# A nanobody against a DUF2249 domain-containing protein

The target was a DUF2249 domain-containing protein from Actinomycetes: MTLYDPHAAADTDEFDVRKIPKSQRHPMIFARFDELAAGESFVLVNSHDPIHLREEFARDRPGTYDWRYLQGSTSDRLWRIRIVRITEP

The starting nanobody was: QVQLQESGGGLVQPGGSLRLSCAASGSISSFNILGWYRQDPGKGRELVALIYSDGEIVYAGSVKGRFTISRDNAKNTVYLEMSSLKPEDTAVYYCNARRAIAPRTYEKFWGQGTQVTVSS

The site lay on the target's strands, around Gly39, Glu40, Asp66, Arg68 and Arg82, and took in neighboring loops and helices. The nanobody, numbered sequentially, approached with its framework and all three CDR loops. Each step altered the best design so far, the parent. All structures and binding outcomes here were computational estimates, never measured.

## 1. Valine 58 to leucine

Changing valine 58 to leucine, in CDR2, was expected to hurt binding badly. The valine had rested against the target's Asp66, but with leucine no reliable complex emerged. One extra carbon may have been too much for the space.

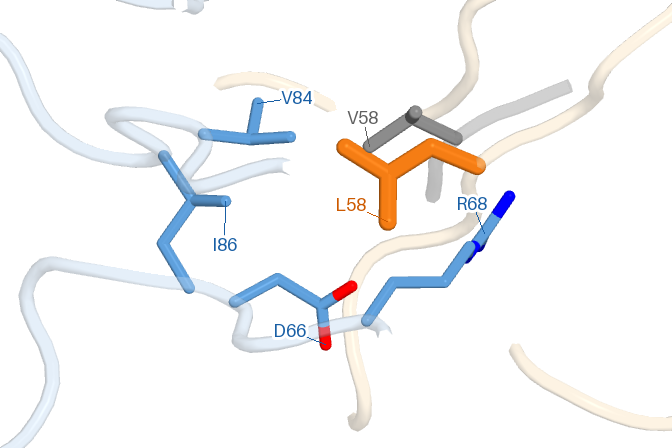
Valine 58 (old, gray) to leucine (new, orange), with target Asp66, Arg68, Val84 and Ile86 in blue. Throughout, dashed lines are the polar contacts of just the one model drawn; the text goes by what most predictions agree on, which may be fewer bonds.

## 2. Glutamate 56 to threonine

Replacing CDR2's glutamate 56 with threonine was expected to help, giving a new parent. Glutamate had touched target Arg68 and Leu70 and formed a salt bridge with Arg82. Threonine gave up that bridge and lay against both arginines, while binder Tyr52 gained hydrogen bonds to target Gly39 and Ser41. The shorter side chain perhaps let the loop settle closer.

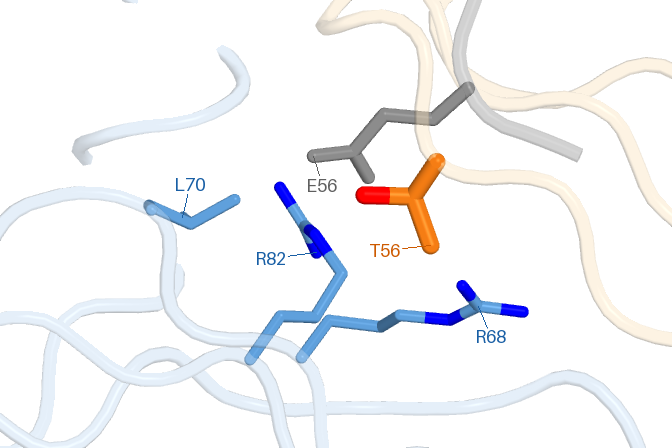
Glutamate 56 to threonine, with target Arg68, Leu70 and Arg82.

## 3. Alanine 100 to arginine

In CDR3, alanine 100 to arginine was expected to make little difference. Alanine had touched target Tyr4; arginine paired with Asp13 instead. The nanobody shifted, gaining other salt bridges but losing the hydrogen bond to target Ser41. Gains and losses may have canceled, and the parent stayed.

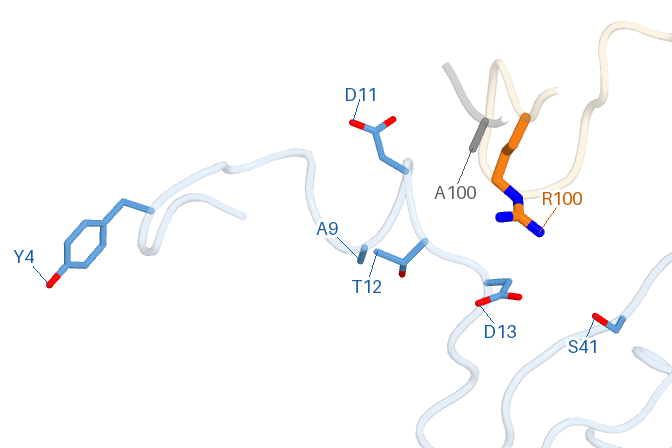
Alanine 100 to arginine, with target Tyr4, Thr12 and Asp13.

## 4. Aspartate 54 to arginine

Aspartate 54 to arginine, in CDR2, was expected to hurt severely and was dropped. The aspartate had formed a salt bridge with target Arg82, and the variant found no dependable placement. Reversing the charge probably turned attraction into repulsion.

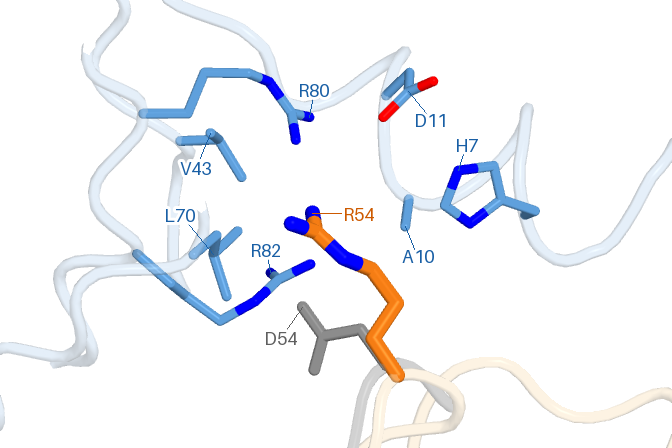
Aspartate 54 to arginine, overlaid on the parent's pose, with target Leu70, Arg80 and Arg82.

## 5. Arginine 98 to tyrosine

With CDR3's arginine 98 changed to tyrosine, binding was expected to suffer greatly, so the parent stood. Arginine had only grazed target Ala38, Gly39 and Glu40, yet the modelled complex became uncertain. Such light contacts explained little, though positive charge near Glu40 may have mattered.

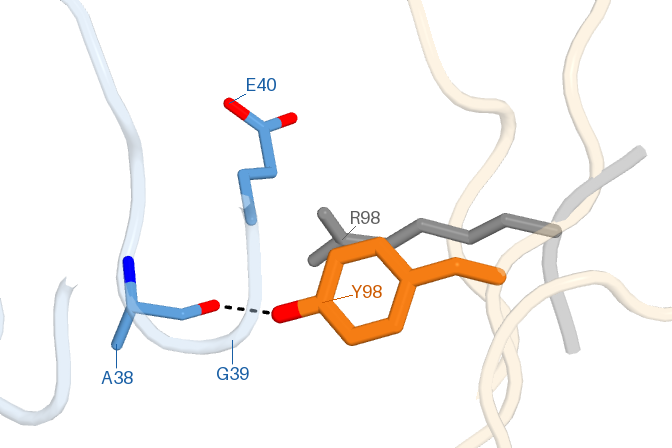
Arginine 98 to tyrosine, with target Ala38, Gly39 and Glu40.

## 6. Positions 52, 54 and 58

Three CDR2 replacements, tyrosine 52 to phenylalanine, aspartate 54 to glutamate and valine 58 to tyrosine, were together expected to hurt badly. They removed a hydroxyl near target Gly39 and Ser41, lengthened the acid facing Arg82, and added bulk beside Asp66 and Val84. No convincing complex formed, and no single replacement could be blamed. None was kept.

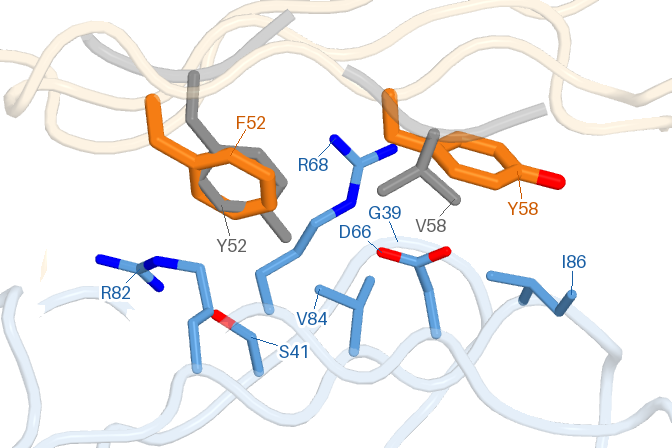
Tyrosine 52 to phenylalanine and valine 58 to tyrosine, with target Ser41, Asp66, Arg82 and Val84.

## 7. Alanine 100 to serine

Alanine 100 to serine was expected neither to help nor to hurt, and was set aside. Contact with target Tyr4 gave way to a hydrogen bond with Thr12. On a probably exposed edge, such a bond may merely have replaced one to water.

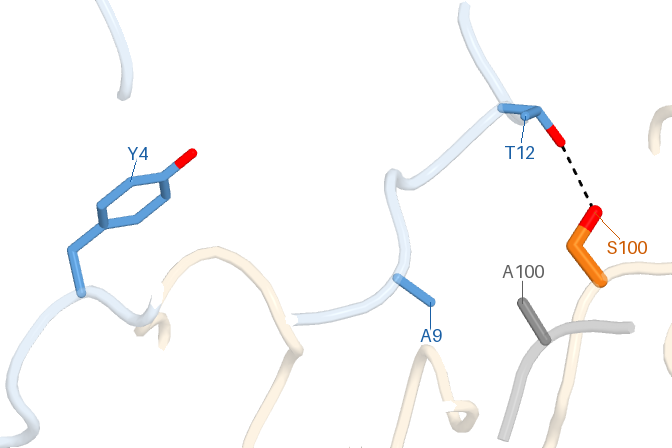
Alanine 100 to serine, with target Tyr4, Ala9 and Thr12.

## 8. Serine 29 to arginine

In CDR1, serine 29 to arginine left expected binding about level. Neither side chain touched the target consistently, so the added charge apparently had no partner. The parent remained.

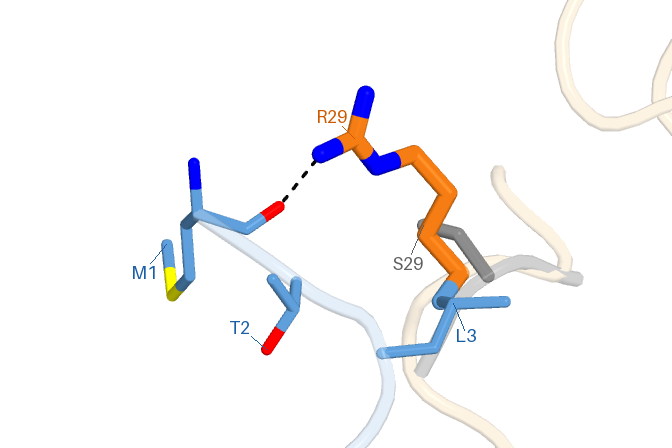
Serine 29 to arginine, with target Met1, Thr2 and Leu3.

## 9. Arginine 98 to glycine

Cutting arginine 98 to glycine was expected to hurt heavily and was not kept. The light touch on target Ala38 through Glu40 gave way to an unresolved complex. Bulk alone could not explain both this result and tyrosine's, but both had removed a long, positive side chain.

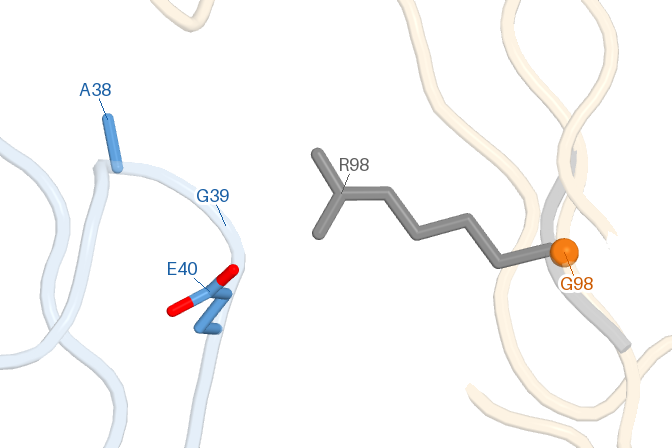
Arginine 98 to glycine, overlaid on the parent's pose, with target Ala38, Gly39 and Glu40.

## 10. Valine 58 to lysine

Valine 58 to lysine was expected to hurt a great deal, leaving the parent in place. Valine had sat against target Asp66 and Val84. Lysine might have paired with that aspartate, but no trustworthy arrangement appeared. As with leucine, crowding seemed likely.

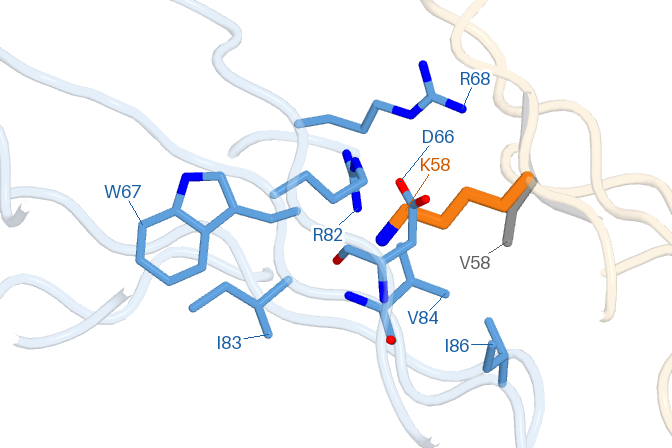
Valine 58 to lysine, overlaid on the parent's pose, with target Asp66, Arg68 and Val84.

## 11. Serine 29 to threonine

No real change was expected from serine 29 to threonine, and serine stayed. Neither made steady contact, so the extra methyl group presumably faced solvent.

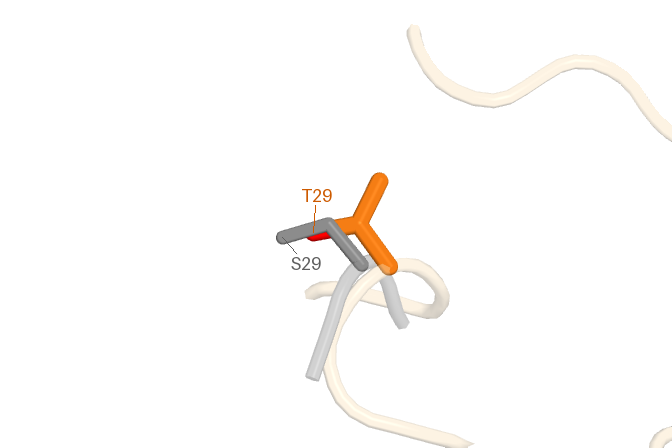
Serine 29 to threonine, with no target residue near enough to draw.

## 12. Tyrosine 52 to histidine

Tyrosine 52 to histidine was expected to help greatly, and the variant became the parent. Tyrosine had hydrogen-bonded to target Ser41 and the Gly39 backbone while touching Arg82 and Val84. Histidine concentrated on Arg82, lying against it and making a hydrogen bond, as a neutral imidazole can. Binder Asp54 also packed against Arg82, while binder Arg98 and Lys108 gained salt bridges to target Glu40. The smaller ring may have allowed a better overall fit.

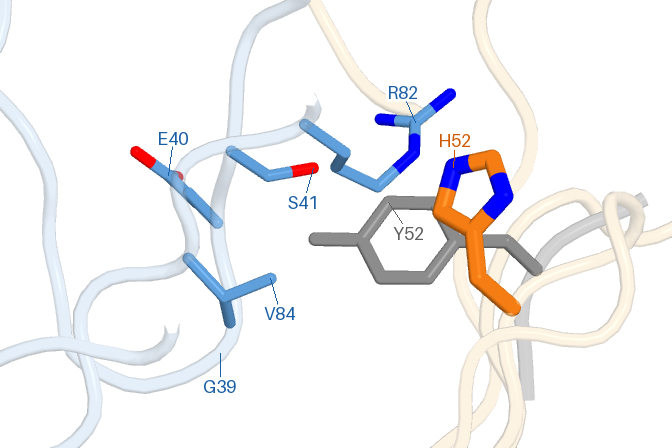
Tyrosine 52 to histidine, with target Gly39, Ser41, Arg82 and Val84.

## 13. Positions 56, 57 and 59

Together, threonine 56 to tyrosine, isoleucine 57 to leucine and tyrosine 59 to isoleucine were expected to hurt sharply, and were discarded. In the parent's CDR2, Thr56 had touched target Arg68 and Arg82, Ile57's backbone had hydrogen-bonded to Arg68, and Tyr59 had brushed Ile86. The variant could not be placed reliably. Bulk at 56 was a possible but untested cause.

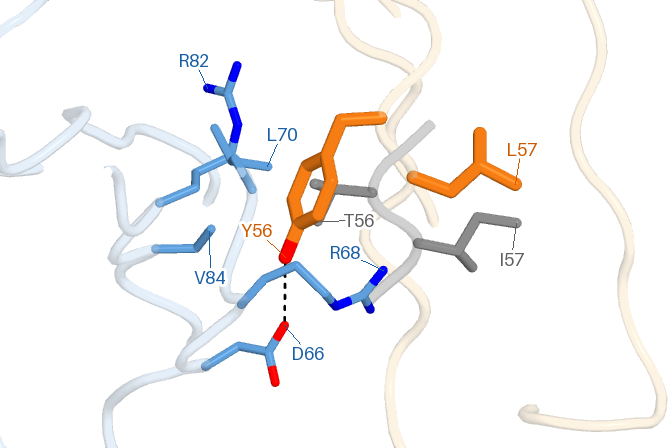
Threonine 56 to tyrosine and isoleucine 57 to leucine, with target Arg68, Leu70 and Arg82.

## 14. Positions 58, 98 and 101

Valine 58 to alanine, arginine 98 to lysine and CDR3's isoleucine 101 to phenylalanine were jointly expected to help, and all entered the parent. Valine had touched target Asp66, Val84 and Ile86; alanine touched only Asp66. Lysine kept the charge but lost the salt bridge to target Glu40, and phenylalanine lost a faint contact with Tyr4. Framework Leu47 gained contact with target Gly39. Relief of crowding at 58 would fit the earlier steps, but no replacement could be credited alone.

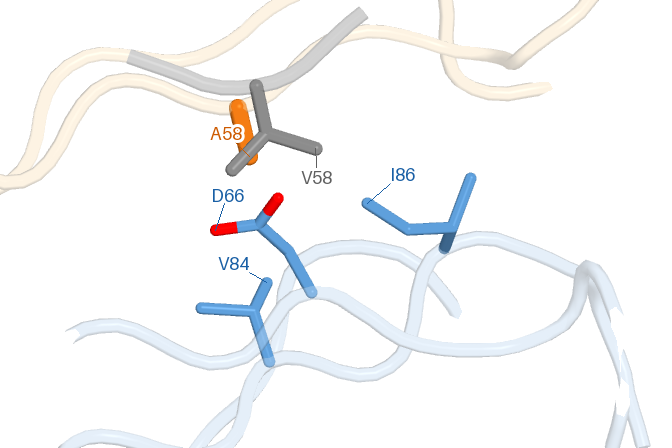
Valine 58 to alanine, with target Asp66, Val84 and Ile86.

## 15. Serine 53 to tyrosine

CDR2's serine 53 to tyrosine was expected to hurt, so serine was retained. It had made no lasting contact, whereas tyrosine pressed against target His7 and Ala10. Why the added contacts came at a cost was unclear.

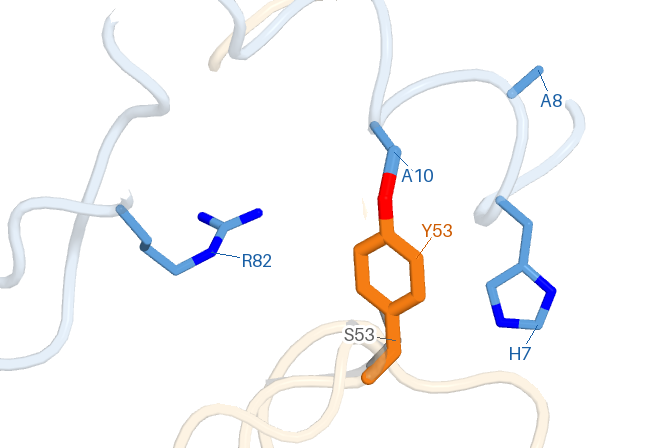
Serine 53 to tyrosine, with target His7, Ala10 and Arg82.

## 16. Serine 29 to lysine

Serine 29 to lysine was expected to have essentially no effect and was not adopted. Like serine, lysine found no regular partner on the target.

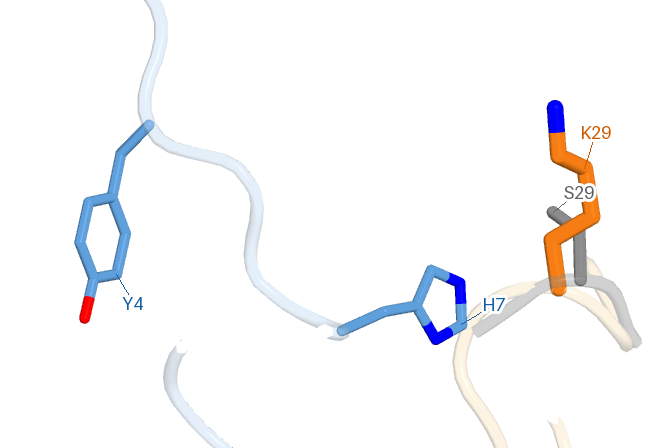
Serine 29 to lysine, with target Tyr4 and His7.

## What the predictions favored

The best design came from step 14 and carried His52, Thr56, Ala58, Lys98 and Phe101. Its interface was confidently modelled, and it was expected to bind far better than the start: QVQLQESGGGLVQPGGSLRLSCAASGSISSFNILGWYRQDPGKGRELVALIHSDGTIAYAGSVKGRFTISRDNAKNTVYLEMSSLKPEDTAVYYCNAKRAFAPRTYEKFWGQGTQVTVSS

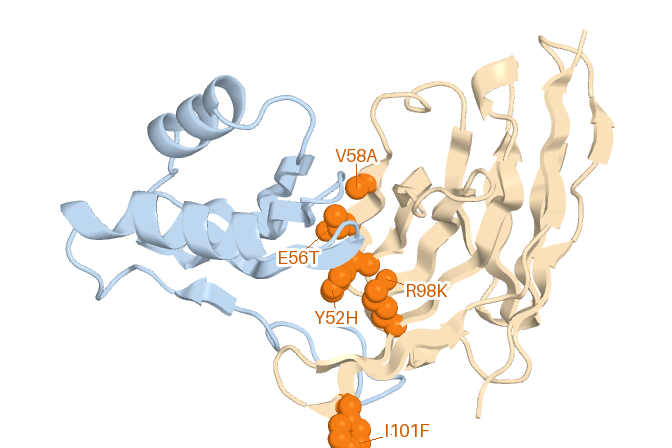
The final complex, with the target pale blue, the nanobody pale orange and the changed side chains as orange spheres.

The predictions favored a compact CDR2 gathered around target Arg82: histidine at 52 for a hydrogen bond, aspartate at 54 for a salt bridge, and a short threonine at 56 that also touched Arg68. A small side chain suited position 58, beside target Asp66. Framework Tyr37 hydrogen-bonded to the target's Ala38 backbone, while hydrophobic Leu47 and Leu50 covered Gly39. In CDR3, Arg104 paired with target Glu35, despite the like charge of nearby Arg32. Position 98 appeared to need a long, positive side chain, even without steady contact.

Positions 29 and 100 tolerated every replacement tried, without benefit. The predictions argued against anything larger than valine at 58, a positive charge at 54, a bulky ring at 53, and tyrosine or glycine at 98.